Researcher: Which surface does this nanobody cover on its target, a PKD domain-containing protein from Bacteroidota?

The target sequence is MRNSLLILLIFFFIPPMLHSQMTEITCTNGGEFCVGFSAENYAQVQITTPPPIPLPSNSTFTYIWTVRHQNGTTWIWHTNLDCKAIPIPWEGEYTIRVKILYVKKYQNYPFAAFWSNTIKVYGKQCQLDGVDAHKGN

The starting nanobody is QVQLVESGGGLVQPGGSLRLSCVDSRSISSGYQANWYRQAPGKERELVAALFVDGDAAYADSVKGRFTISRDNAKNTVYLQMRDLKPEDTAVYYCNLDEALSTGDDPWGQGTQVTVSS

Predicted complex (target, then binder):
Amino acid sequence: MRNSLLILLIFFFIPPMLHSQMTEITCTNGGEFCVGFSAENYAQVQITTPPPIPLPSNSTFTYIWTVRHQNGTTWIWHTNLDCKAIPIPWEGEYTIRVKILYVKKYQNYPFAAFWSNTIKVYGKQCQLDGVDAHKGN
Amino acid sequence: QVQLVESGGGLVQPGGSLRLSCVDSRSISSGYQANWYRQAPGKERELVAALFVDGDAAYADSVKGRFTISRDNAKNTVYLQMRDLKPEDTAVYYCNLDEALSTGDDPWGQGTQVTVSS
Repeated sequence: MRNSLLILLIFFFIPPMLHSQMTEITCTNGGEFCVGFSAENYAQVQITTPPPIPLPSNSTFTYIWTVRHQNGTTWIWHTNLDCKAIPIPWEGEYTIRVKILYVKKYQNYPFAAFWSNTIKVYGKQCQLDGVDAHKGN
Repeated sequence: QVQLVESGGGLVQPGGSLRLSCVDSRSISSGYQANWYRQAPGKERELVAALFVDGDAAYADSVKGRFTISRDNAKNTVYLQMRDLKPEDTAVYYCNLDEALSTGDDPWGQGTQVTVSS
């Protein structure tokens, strides 16, 4: 009983530390997608390496997902989830990154933020009679 | 146009000290996060220190206890005080000032070279 309490106190005394690795995102369902708005063809992107600083107590993460198409169009979503299903409406190259925001509970302003890496995915036209559209994508 | 100018680097013996400065041409309020990164030859750029919007700071394990990040808002200047320098600290050091809700890209400056050699 006392040893368990001492262990918990030790964990609470660890000062905040930076991890040397940058935040990483990964597209988990491939790199090329049939264009359109069918949800099964959305790029599934998630954070796979955490941000450099652990989440302090009384704080939460929020996320700004940014996507840029090669034609210059940008999409921005503010979410509370560390993953995002991203529609791929057009052919071409998309660059994707997320800004991880540290927000104290009961406040609207972040006190810290870090960008992820940038990843690329591609939209392609698929043949309508090509059936499965490679469900492994 | 945003321009960040890093300065204060140089050649120093192991165990020595340097203070790096980062000046922004904008009038910088306390609403920005300040970061110092470094990049050694052949390596990826890495985060060294961050000064949060709320005034708290965090440091990479390799520099903790030796480096201190601070700012002087009256001078629009961010500092990195480096003490007990080691050969492993040899790198080009870059600063970055970031408004947390911003989604734009800011280009890197030229940085300031720190060389720790006997």

Modeller: It covers a face of strands and a neighbouring loop, mixing hydrophobic and positively charged side chains. All structures and binding outcomes here are computational estimates, not measurements. Numbering runs sequentially along each chain. Edited residues are the binder's, and their contact partners are the target's. Each trial is compared with the reference, the best design so far.

Researcher: Are Asn35Gln and Ala100Asp together beneficial for engaging the target?

Modeller: No, they are predicted to be highly detrimental. In the reference, Asn35 in CDR1 grazes Phe114, while Ala100 in CDR3 rests on Pro110 and hydrogen-bonds to Lys99 through its backbone. The variant cannot be placed reliably, so its contacts are unknown. A charge beside nonpolar Pro110 may be costly, but either edit could be responsible.

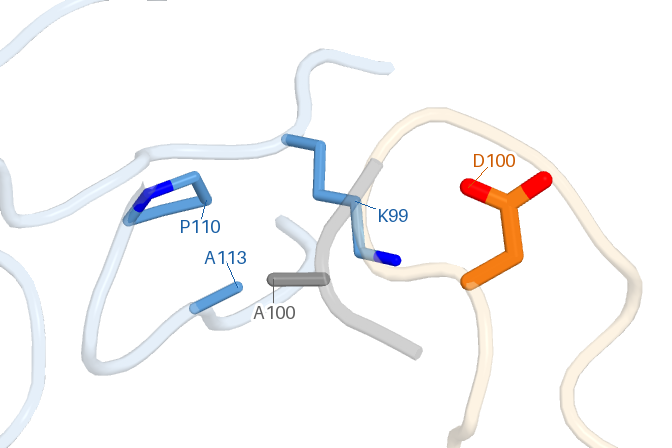
Ala100Asp is laid onto the earlier pose near target Lys99, Pro110 and Ala113, with the old side chain gray, the new one orange and the target blue. Only one of the repeated predictions is pictured each time, with dashes for its possible hydrogen bonds; only those that persist from model to model count as bonds in the text.

Researcher: Is the Asp54Ile, Ala100Glu variant predicted to bind more strongly?

Modeller: No, it appears to bind more weakly. Asp54 in CDR2 forms a salt bridge with Lys104 and lies against Phe111, whereas isoleucine only brushes that ring. Glu100 keeps the backbone bond and extends across Pro110, Phe111, Ala112 and Ala113, and binder Thr103 gains Ile76. The added contact may not repay a lost bridge and a charge on nonpolar surface.

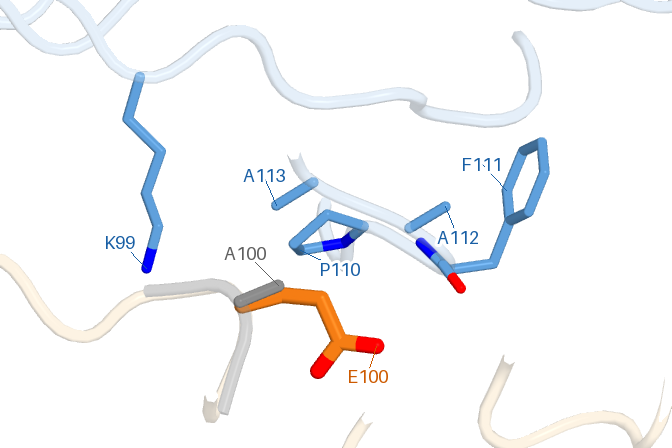
Ala100Glu is shown with target Lys99 and Pro110 through Ala113.

Researcher: Do Gln33Val, Phe52Ile and Tyr59Leu make a better or a worse binder?

Modeller: A far worse one, by prediction, with no dependable arrangement on the target. In the reference, Gln33 in CDR1 touches Ala112 and hydrogen-bonds to the Ala113 backbone, which valine's side chain cannot do. Phe52 in CDR2 spans Ile53, Phe111 and Ala112, perhaps too much for isoleucine to cover. Nearby Tyr59 has no stable contact.

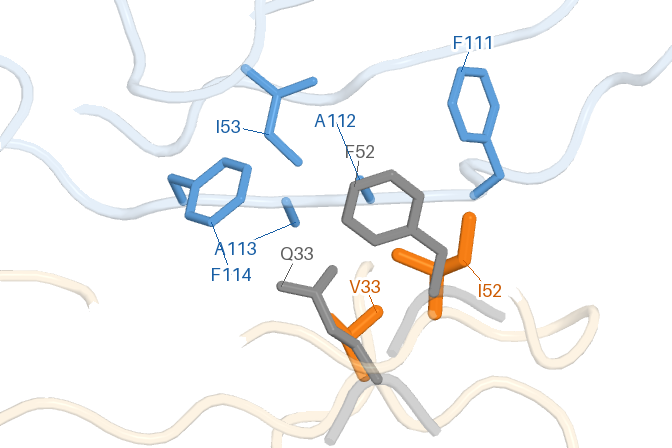
Phe52Ile and Gln33Val are shown with target Ile53 and Phe111 through Phe114.

Researcher: Does the Asp54Asn, Ala58Met, Gly104Ser variant lose affinity?

Modeller: No, predicted affinity is preserved. Asn54 gives up both Lys104 and Phe111. Met58 in CDR2 sits against Ile53, as alanine does, and Ser104 in CDR3 adds a faint touch of Trp115 to glycine's marginal contact with Arg97. The salt bridge seems dispensable here, unless the other edits compensate.

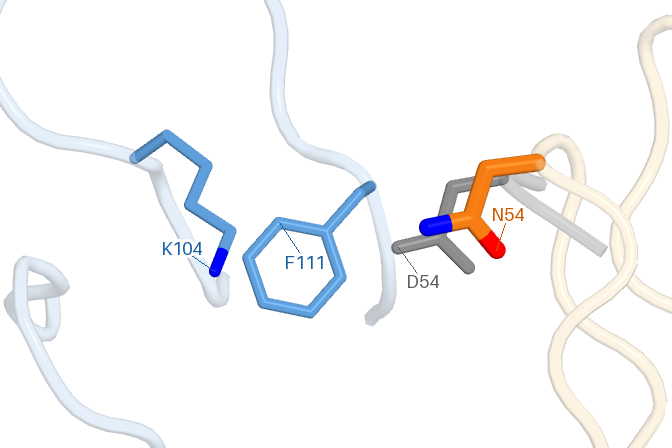
Asp54Asn is shown with target Lys104 and Phe111.

Researcher: Does binding rise after Phe52Tyr and Asp98Ser?

Modeller: No, it is predicted to stay flat. Tyr52 holds Phe111 and Ala112 but leaves Ile53. In CDR3, Ser98 replaces a salt bridge to Lys99 with glancing contacts on Lys99 and Ala113, while binder Thr103 picks up Ile76. Keeping an aromatic ring may preserve what matters at position 52.

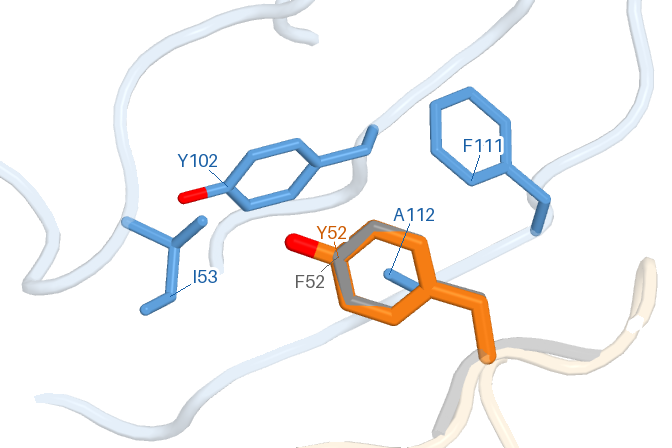
Phe52Tyr is shown with target Ile53, Tyr102, Phe111 and Ala112, the old binder laid onto the new pose.

Researcher: Can Asp54Ser, Glu99Trp and Thr103Tyr be regarded as beneficial?

Modeller: No, they are predicted to be detrimental. In CDR3, Thr103 nestles against Ile64, Thr66 and Trp115, with a backbone bond to Arg97. Tyrosine keeps only Ile64 of these, reaching instead to Ile76 and hydrogen-bonding to His78, which suggests it is too large for the original site. Trp99 retains glutamate's backbone bond to Lys99. Ser54 loses its hold on the target and binder Phe52 leaves Phe111, so the cost may be shared.

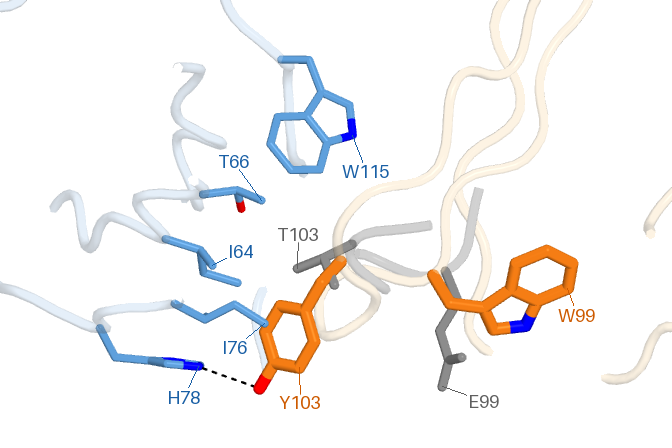
Thr103Tyr and Glu99Trp are shown with target Ile64, Thr66, Ile76, His78 and Trp115.

Researcher: Should Phe52Lys, Asp54Gly and Tyr59Phe give stronger binding?

Modeller: No, predicted binding is much weaker, and no trustworthy complex emerges. Lysine puts a charge where Phe52 meets hydrophobic Ile53 and Phe111, and glycine removes the partner of Lys104. Tyr59 has no lasting contact to lose. Both variants lacking a ring at 52 fare very poorly, though neither isolates that edit.

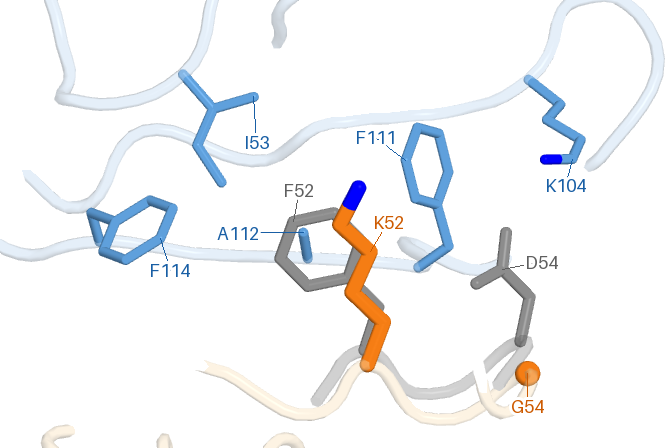
Phe52Lys and Asp54Gly are laid onto the earlier pose near target Ile53, Lys104, Phe111 and Ala112.

Researcher: Is the binder better or worse with Ala50Ile and Thr103Met?

Modeller: Far worse in the prediction, which leaves its placement unresolved. Ala50 in CDR2 only skims Phe114, and Thr103 fits against Ile64, Thr66 and Trp115. Both replacements are larger, so crowding at either site is plausible, but there are no reliable new contacts to confirm it.

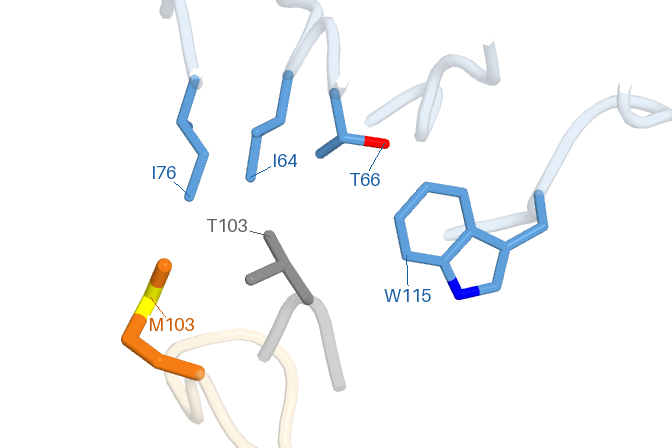
Thr103Met is laid onto the earlier pose near target Ile64, Thr66, Ile76 and Trp115.

Researcher: Is affinity lost with Asp98Asn, Ala100Leu and Thr103Val?

Modeller: No, predicted affinity increases. Asn98 exchanges the salt bridge for hydrogen bonds to Lys99 and the Ala113 backbone. Leu100 keeps its backbone bond and spreads from Pro110 over Phe111, Ala112 and Ala113, covering the same stretch as glutamate without a charge. Val103 keeps threonine's contacts with a similar shape but no hydroxyl. Better hydrophobic matching may help, though no edit can be credited alone. All three carry forward into the new reference.

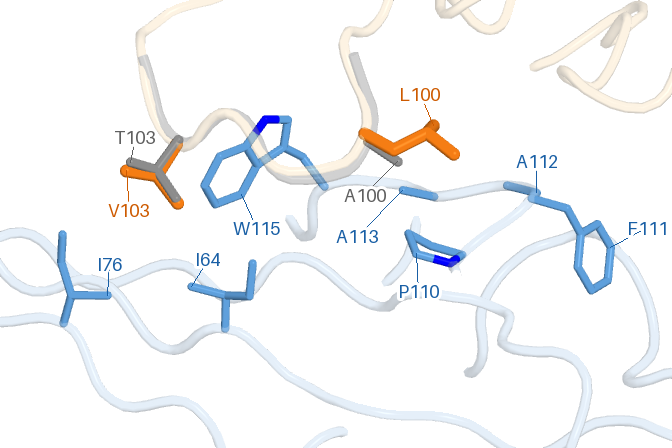
Thr103Val and Ala100Leu are shown with target Ile64, Ile76, Pro110 through Ala113, and Trp115.

Researcher: Does binding go up after Glu99Asp, Leu100Val and Val103Thr?

Modeller: No, modelled binding stays level. Asp99 keeps the backbone bond to Lys99, which needs no particular side chain. Val100 retains its own backbone bond, Ala112 and Ala113, but releases Pro110 and Phe111. Thr103 trades Trp115 for Ile76. Both 100 and 103 seem to accept small branched residues.

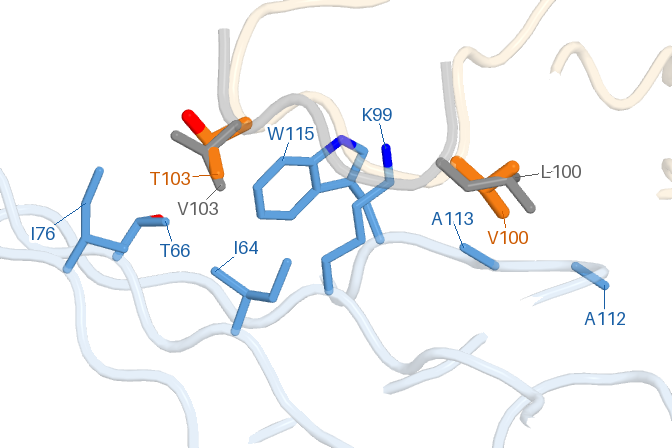
Leu100Val and Val103Thr are shown with target Ile64, Thr66, Ile76, Ala112, Ala113 and Trp115.

Researcher: Would Asn98Ile, Leu100Asp and Asp106Glu benefit engagement?

Modeller: No, the predicted effect is detrimental. Ile98 touches Ala113 but loses asparagine's hydrogen bonds. Asp100 keeps only Pro110, losing even the backbone bond to Lys99, and binder Val103 leaves Thr66. Glu106 in CDR3 preserves aspartate's hydrogen bond to Trp115. Every acidic residue tried at 100 accompanies a decline, suggesting that this patch disfavors negative charge.

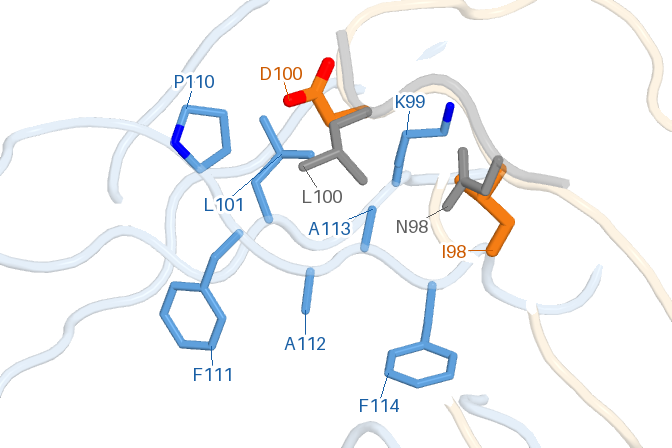
Leu100Asp and Asn98Ile are shown with target Lys99, Leu101 and Pro110 through Phe114.

Researcher: Is the Val103Tyr, Asp105Trp variant expected to bind more tightly?

Modeller: No, it appears weaker. Tyr103 abandons all of valine's contacts for Ile76. In the reference, Asp105 in CDR3 forms salt bridges with Arg68 and Arg97; tryptophan lies against those residues, Thr66 and Thr95 without pairing charges. Binder Arg45 gains Met22, but binder Phe52 loses Phe111 and binder Val53 loses its backbone bond to that residue. The added bulk may shift the whole nanobody.

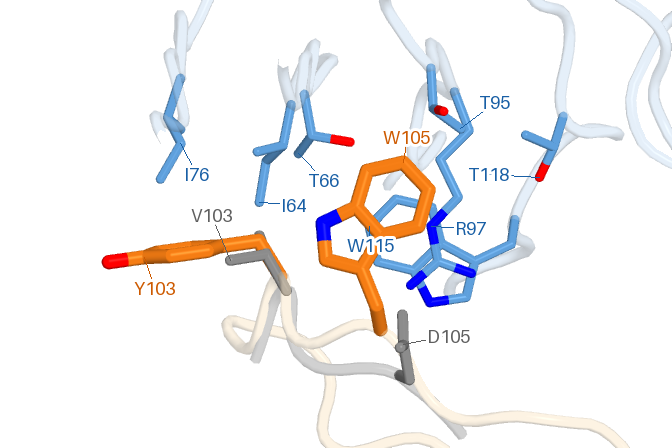
Val103Tyr and Asp105Trp are shown with target Ile64, Thr66, Ile76, Thr95, Arg97 and Trp115.

Researcher: Do Ala50Ser, Ser102Leu and Asp106Met leave a better or a worse binder?

Modeller: Neither; it is predicted to stay comparable. Ser50 brushes Ile53 as well as Phe114. Leu102 in CDR3 keeps serine's backbone bond to Lys99, so the side chain seems secondary there. Met106 drops the hydrogen bond to Trp115, and binder Gly104 loses a backbone bond to Arg97, with no evident net cost.

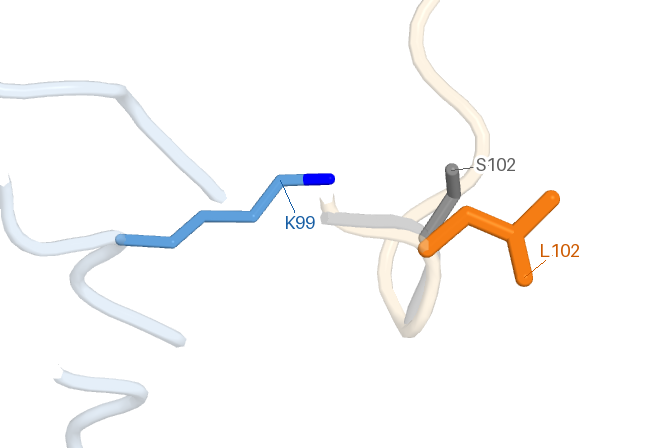
Ser102Leu is shown with target Lys99.

Researcher: Do Asn98Met, Leu100Ile and Asp105Gly cost affinity?

Modeller: No, computed affinity holds. Met98 lies against Lys99 and Ala113 instead of hydrogen-bonding to them, and Ile100 reproduces leucine's contacts. Gly105 forfeits the arginine salt bridges, and binder Val103 loses its backbone bond to Arg97. Retained hydrophobic packing may offset these polar losses.

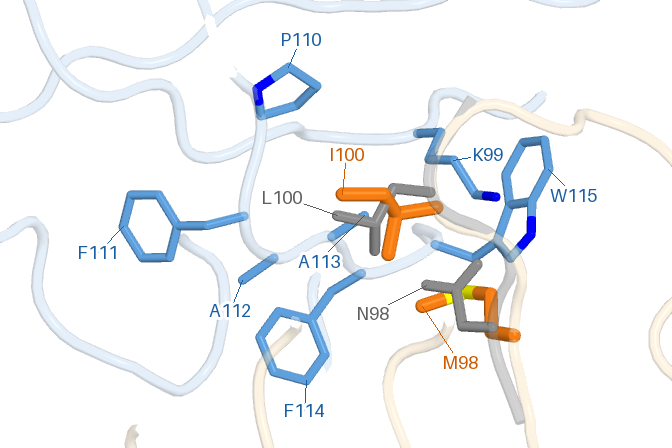
Leu100Ile and Asn98Met are shown with target Lys99 and Pro110 through Trp115.

Researcher: Does binding increase after Ala58Tyr and Leu100Val?

Modeller: Yes, it is predicted to rise. Tyr58 meets Ile53 as alanine does, but offers a broad ring to that hydrophobic loop residue. Val100 keeps Pro110, Ala112, Ala113 and the backbone bond while releasing Phe111. Binder framework residue Glu44 gains Ser20, and binder Gly104 loses its backbone bond to Arg97. Val100 appeared earlier in a neutral combination, which hints at tyrosine without isolating it. Both edits carry forward.

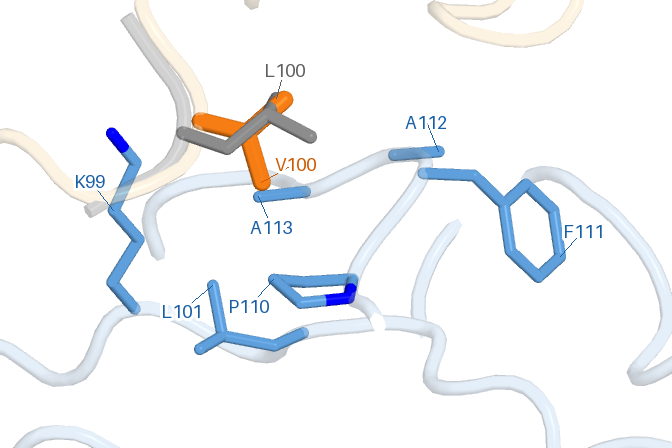
Leu100Val is shown with target Lys99, Leu101 and Pro110 through Ala113.

Researcher: Which design is best overall?

Modeller: This one, with Ala58Tyr, Asp98Asn, Ala100Val and Thr103Val relative to the start. It is predicted to bind far better than the starting nanobody, with moderate confidence in the interface.

Its sequence is QVQLVESGGGLVQPGGSLRLSCVDSRSISSGYQANWYRQAPGKERELVAALFVDGDAYYADSVKGRFTISRDNAKNTVYLQMRDLKPEDTAVYYCNLNEVLSVGDDPWGQGTQVTVSS

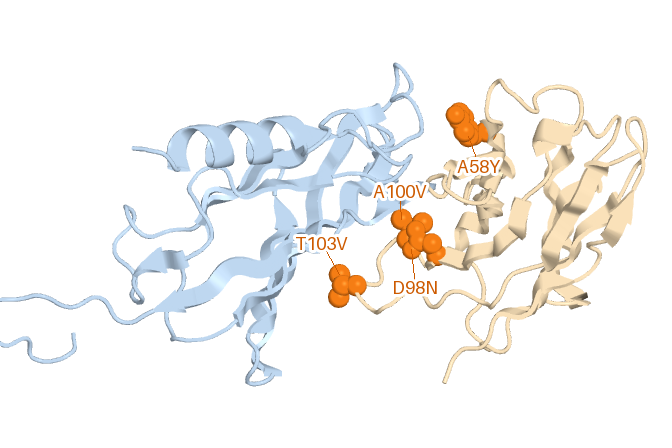
The final complex shows the target in pale blue, the binder in pale orange and the side chains that differ from the start as orange spheres.

Researcher: What does this target want from a binder?

Modeller: The predictions favor covering its hydrophobic surface while keeping backbone hydrogen bonds to its strands. On the binder, that means an aromatic ring at 52 against target Phe111 and Ala112, valine, leucine or isoleucine at 100 near Ala112 and Ala113, and compact valine or threonine at 103 against Ile64 and Thr66. Tyrosine at 58 appears to suit target Ile53.

The best design also keeps binder Leu47 on target Pro52, Ile53 and Phe114, and binder Gln33 and Asn98 bonded to the Ala113 backbone. Binder Val53 bonds through its backbone to target Phe111, as do positions 99, 100 and 102 to target Lys99. The salt bridges from binder positions 54, 98 and 105 each seem expendable in some combinations.

The predictions argue against acidic residues at 100, bulky ones at 103 and losing the ring at 52, and more tentatively against replacing Gln33 or enlarging 35 or 50. Since every trial combines edits, these preferences are inferences.